Shaping a nanobody against the PRC barrel of RimM

The surface we are looking at is a patch of mostly hydrophobic strands, bordered by loops that carry polar, acidic and aromatic side chains. It belongs to the PRC barrel domain of ribosome maturation factor RimM from Xanthomonas campestris pv. campestris, and the binder covering it is a nanobody. Every structure and binding effect here is computed, and nothing has been measured.

Our target sequence: PDEYYWVDLEGLQVETVEGVKLGTVSHLFSTGSNDVVVVRGDRERMIPFVLPEYVKSVDFEANLIVVDWDPDF

Our starting nanobody: QWQLVESGGGLVQAGGSLRLSCTASGFTTNDIEWGWYRQTAGNEREWVAFIFSDGGTRYADSVKGRFTISRDNAKNTVYLQMNSLKPEDTAVYYCAAKEARPGGRAHWGQGTPVTVSS

Numbering runs sequentially along each chain, without an antibody scheme. At the outset, the nanobody's framework Trp47 and its CDR2 cover the target from Phe29 to Met46, while CDR3 meets target Asp68, Asp70 and Phe73. Each step changes the best nanobody so far, which we call the reference, and is judged against it.

We begin with Lys98Gly + Gly104Arg, a variant predicted to bind less tightly than the reference. In CDR3, Lys98 rests against target Phe73 and Gly104 grazes target Asp70. The variant cannot be placed reliably. Removing the side chain at 98 may cost packing, but we cannot separate the two changes, and neither is kept.

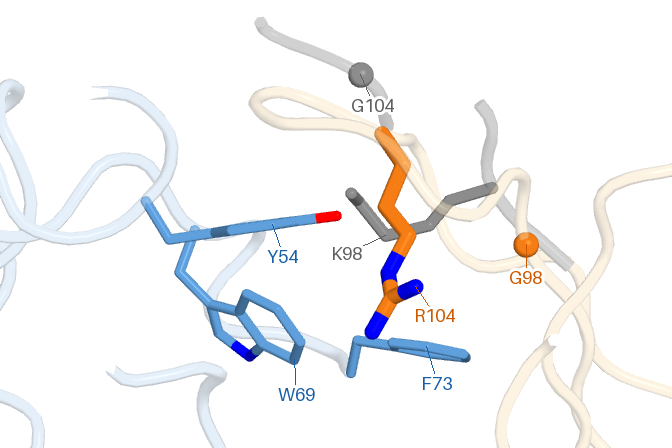
Lys98Gly + Gly104Arg near target Tyr54, Trp69 and Phe73, with old side chains gray, new ones orange and target residues blue. In every panel, a dashed line is a polar contact in that particular model; some don't hold up in repeat predictions, and the text doesn't count them.

For the Glu33Met variant, the computed affinity improves. In CDR1, the glutamate only brushes target Pro48, Tyr54, Trp69 and Phe73, whereas methionine packs against them. These rings presumably suit a flexible, nonpolar chain better than a carboxylate, which is costly to take out of water. This becomes our reference.

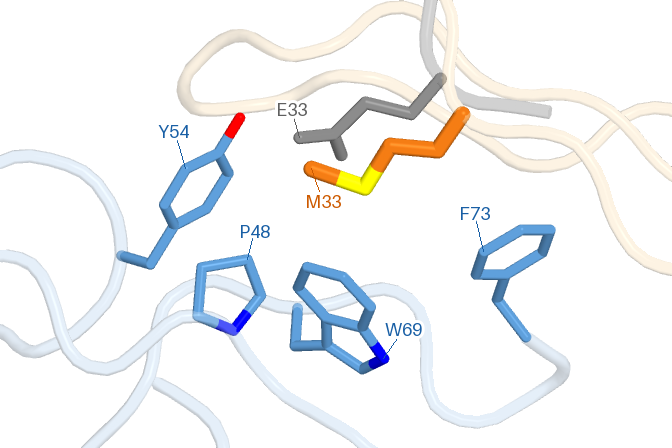
Glu33Met among target Pro48, Tyr54, Trp69 and Phe73.

Predicted affinity for Met33Asn + Ala96Arg goes down sharply. No dependable binding geometry emerges. Asparagine puts a short polar group where methionine meets the target's rings, and arginine adds bulk and charge where CDR3's alanine sits against target Phe73. Either could be responsible, and the reference stands.

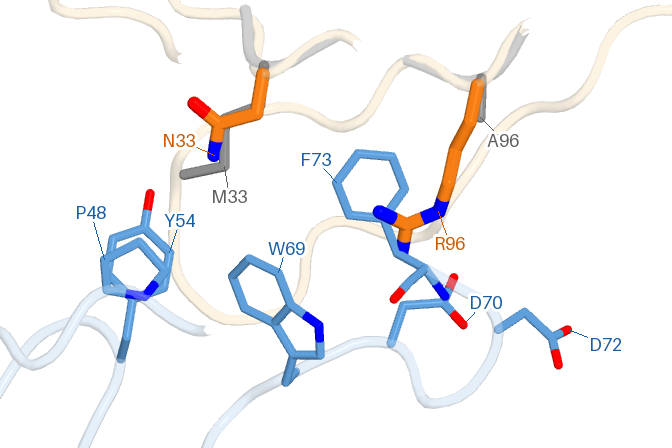
Met33Asn + Ala96Arg laid onto the reference pose, near target Pro48, Tyr54, Trp69 and Phe73.

Asp54Leu + Gly103Tyr is expected to make the nanobody bind much worse. In the reference, Asp54 of CDR2 hydrogen-bonds to target Thr31 and Ser33, and the Gly103 backbone bonds to target Asp68. The variant's placement is uncertain. Leucine cannot make side-chain hydrogen bonds, and tyrosine may not tolerate the glycine's backbone shape, so both are plausible culprits. We keep neither.

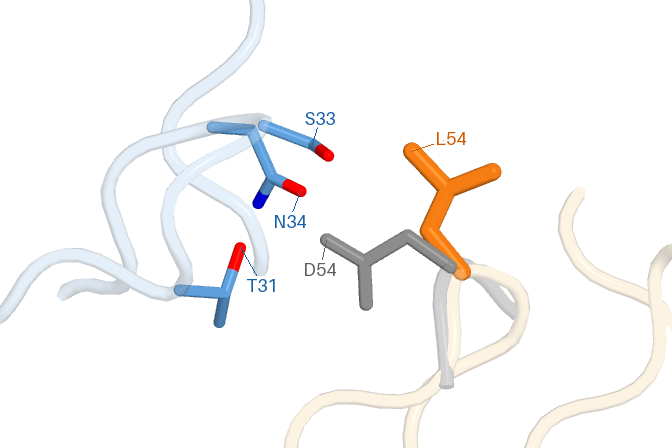
Asp54Leu beside target Thr31, Ser33 and Asn34.

With Phe52Tyr + Arg58Ser, modelled engagement with the target likely fades. In CDR2, Phe52 touches target Phe29, Thr31, Val36 and Met46; tyrosine gives up Phe29 and Met46 and picks up Pro48. Arg58 lies against target Phe29 and Met46, but serine reaches only Phe29. Thinner coverage of these hydrophobic strands may explain the loss, and the pair is dropped.

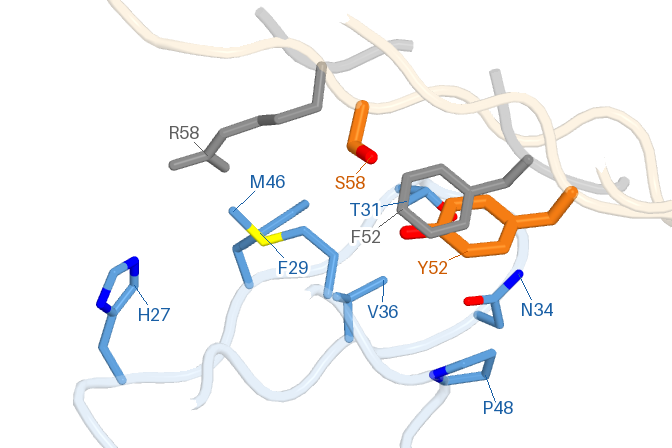
Phe52Tyr + Arg58Ser with target Phe29, Thr31, Val36, Met46 and Pro48.

The Pro102Tyr + Ala106Arg variant is predicted to bind far less tightly than the reference. Pro102 leans on target Glu53, while Ala106 touches target Phe73 and bonds through its backbone to Asp70. With no trustworthy pose for the variant, we can only suggest that the larger residues crowd the interface or reshape CDR3. The reference stays.

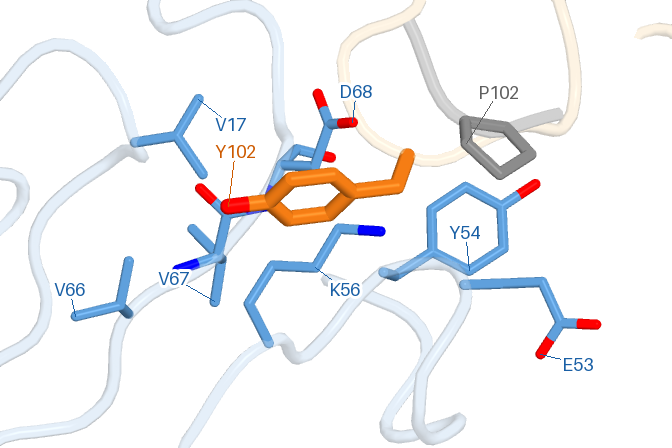
Pro102Tyr laid onto the reference pose, near target Glu53, Tyr54, Lys56 and Asp68.

For Phe50Leu + Arg58Tyr, the computed affinity holds steady. Leucine keeps position 50's contact with target Met46 and adds Phe73. Tyrosine retains target Phe29 and Met46, reaches Val38 and hydrogen-bonds to His27, while the binder's Phe52 loses touch with Met46. Gains and losses may cancel, and the pair is not carried forward.

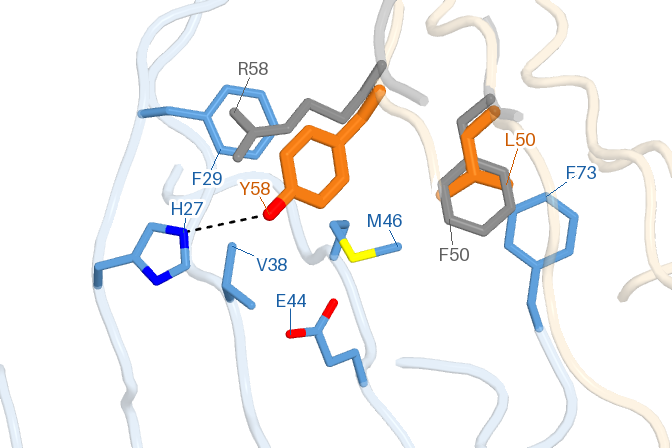
Phe50Leu + Arg58Tyr with target His27, Phe29, Val38, Met46 and Phe73.

Asp54Ser alone is expected to make the nanobody bind worse. Aspartate hydrogen-bonds to target Thr31 and Ser33, and the serine variant has no clear placement. In this setting, a shorter, neutral side chain may hold that polar loop less well. Aspartate stays.

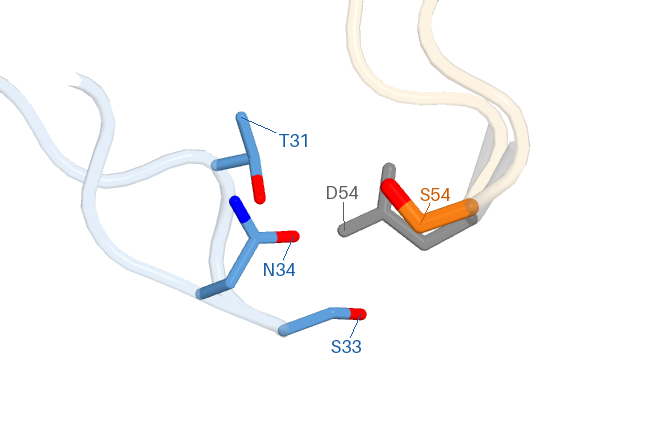
Asp54Ser beside target Thr31, Ser33 and Asn34.

The Arg58Phe variant's modelled engagement likely weakens. Phenylalanine keeps the arginine's partners, target Phe29 and Met46, and adds Thr31. But the binder's Phe52 trades target Phe29 and Thr31 for Asn34, and its Met33 loses target Pro48. The rigid ring seems to fit at the expense of other residues, so we set it aside.

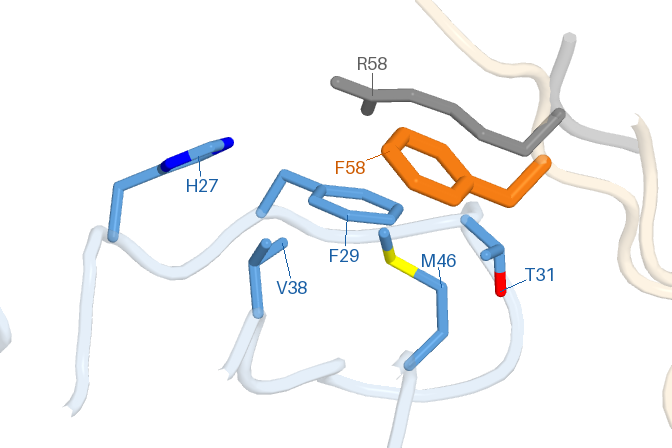
Arg58Phe with target Phe29, Thr31 and Met46.

Met33Pro + Arg58Glu is predicted to bind less tightly than the reference. Where this variant sits is unresolved. Proline lacks methionine's reach toward the target's aromatic cluster, and glutamate would bring a negative charge beside target Phe29 and Met46. Either might hurt, and neither is kept.

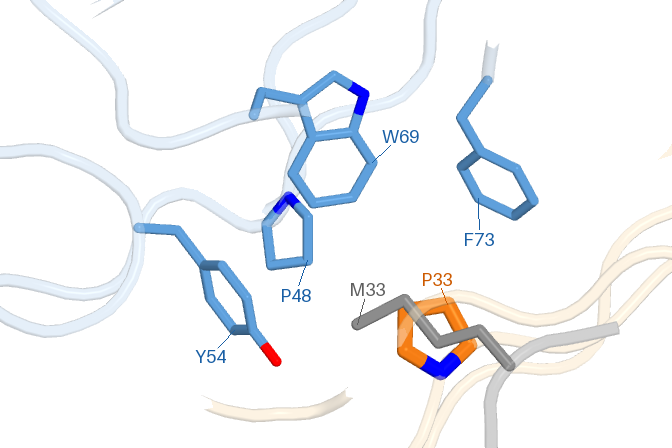
Met33Pro among target Pro48, Tyr54, Trp69 and Phe73.

For Met33Ile + Arg101Thr, the computed affinity is about level. Isoleucine retains target Trp69 and Phe73 but lets go of Pro48 and Tyr54, which suggests that the retained contacts matter more. Position 101 bonds to target Tyr54 through its backbone, and threonine does so just as arginine does. The reference is unchanged.

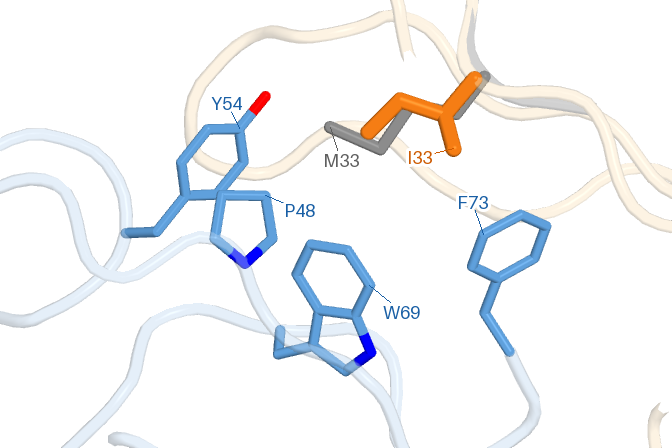
Met33Ile among target Pro48, Tyr54, Trp69 and Phe73.

Predicted affinity for Lys98Met + Gly104Lys goes up greatly. Methionine covers target Trp69 and Phe73 as Lys98 does, but without a charge. Where Gly104 merely skims target Asp70, lysine forms salt bridges with target Glu53 and Asp68 and lies along Tyr54 and Trp69. It also hydrogen-bonds to the Glu53 backbone, and through its own backbone to Asp68. Nearby, the binder's Ala100 and Arg101 pick up target Glu53, although Ala100 loses a backbone bond to Tyr54.

The positive charge now appears better placed, between acidic partners, with hydrocarbon against the rings. Neither change is tried alone, so the credit belongs to the pair, and both enter the reference.

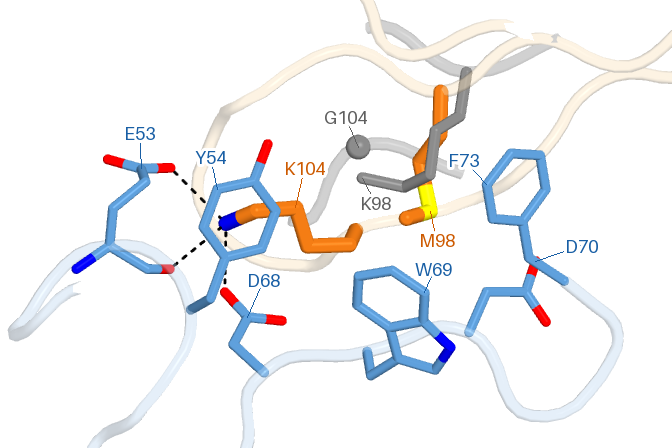
Lys98Met + Gly104Lys with target Glu53, Tyr54, Asp68, Trp69 and Phe73.

On this reference, Asp54Ser is expected to make the nanobody bind much worse. Aspartate here hydrogen-bonds to target Thr31 and Asn34 and presses on Ser33, whereas serine scarcely reaches Thr31 and Ser33. CDR3 also exchanges several contacts around target Glu53 and Tyr54. Losing the polar anchor may unsettle the wider interface, and the change is not adopted.

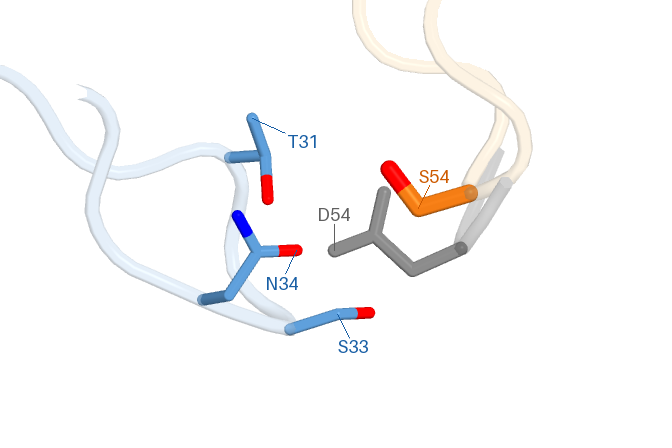
Asp54Ser with target Thr31, Ser33 and Asn34.

With Asp54Ser + Arg58Met, modelled engagement likely intensifies. Serine lacks the aspartate's bond to target Thr31, but this time it nestles against Ser33 and Asn34 and hydrogen-bonds to Asn34. Methionine keeps target Phe29 and Met46 and adds Val36, while the binder's Phe52 leaves Phe29 and Met46 and gains Asn34.

Only Arg58Met separates this variant from the previous one, so methionine makes the difference when serine is present. Perhaps its pliable, nonpolar chain fits the strands in a way that lets serine reach the loop. Both changes are carried forward.

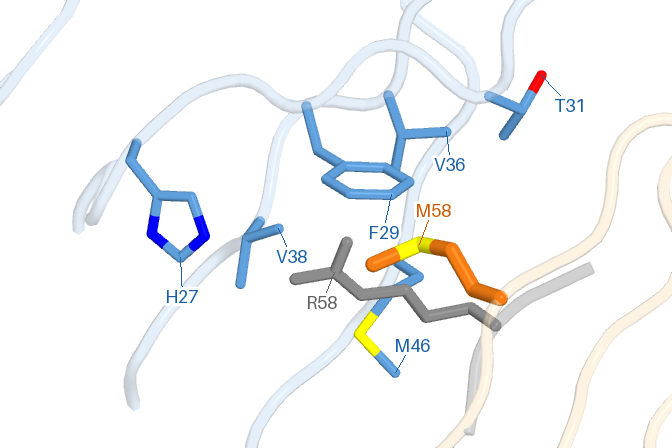
Arg58Met with target Phe29, Val36, Val38 and Met46.

The Met58Leu + Met98Asn variant is predicted to bind far less tightly than the reference. Met58 covers target Phe29, Val36 and Met46, and Met98 covers target Trp69 and Phe73; the variant yields no convincing complex. Branched leucine may fit poorly, or short, polar asparagine may leave the rings uncovered. Both methionines stay.

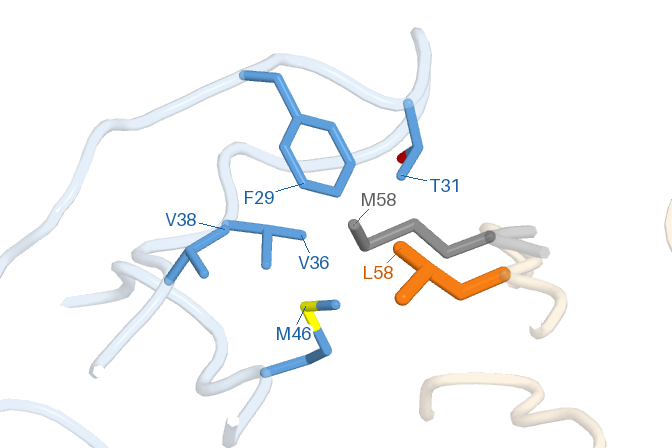
Met58Leu with target Phe29, Val36 and Met46.

For Ala100Val, the computed affinity holds steady. Valine keeps the alanine's contact with target Glu53 and adds Tyr54. Meanwhile the binder's Arg101 loses its backbone bond to target Glu53, and Lys104 comes off target Trp69. That looks like an even trade, and alanine stays.

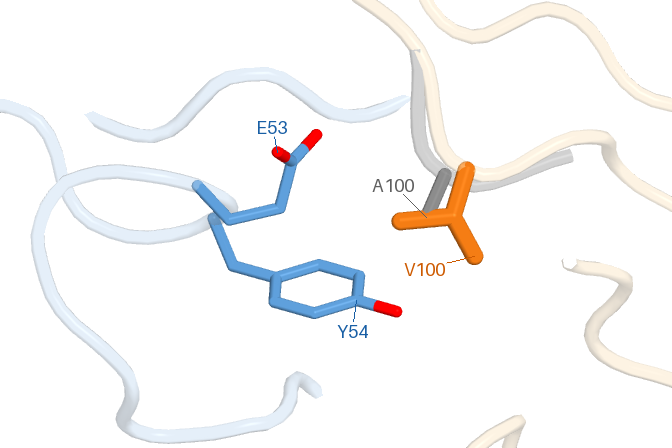
Ala100Val beside target Glu53 and Tyr54.

The best design overall therefore carries Glu33Met + Asp54Ser + Arg58Met + Lys98Met + Gly104Lys. It is predicted to bind far better than the starting nanobody, and its interface is modelled with confidence.

Its sequence: QWQLVESGGGLVQAGGSLRLSCTASGFTTNDIMWGWYRQTAGNEREWVAFIFSSGGTMYADSVKGRFTISRDNAKNTVYLQMNSLKPEDTAVYYCAAMEARPGKRAHWGQGTPVTVSS

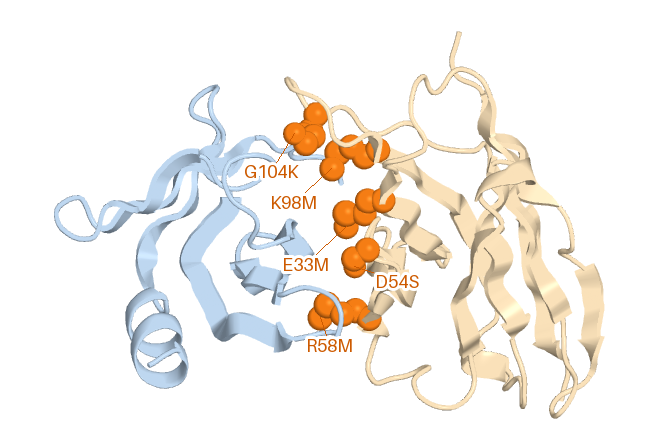
The whole final complex, with the target pale blue, the binder pale orange and the side chains that differ from the start as orange spheres.

So what does this target want from a binder? The predictions favor nonpolar cover over two patches. Around target Trp69 and Phe73, that means methionine at binder position 33, with isoleucine a possible substitute, alongside Met98 and a small Ala96. Over target Phe29, Val36 and Met46, it means a flexible Met58 beside the binder's Trp47, Phe50 and Phe52.

At the edges, they favor polar partners. Binder Lys104, introduced together with Met98, bridges target Glu53 and Asp68, and the binder's backbone at 101, 103 and 106 bonds to the acidic loops. Binder position 54 needs a hydrogen-bonding side chain: aspartate when 58 is arginine, with serine faring well only alongside Met58.

The predictions argue against glutamate at 33 and phenylalanine at 58. More tentatively, because these changes come in pairs, they disfavor asparagine or proline at 33, glycine or asparagine at 98, serine or glutamate at 58, and bulky replacements at 96, 102, 103 and 106. An added contact appears to help only if it outweighs what the rest of the interface gives up.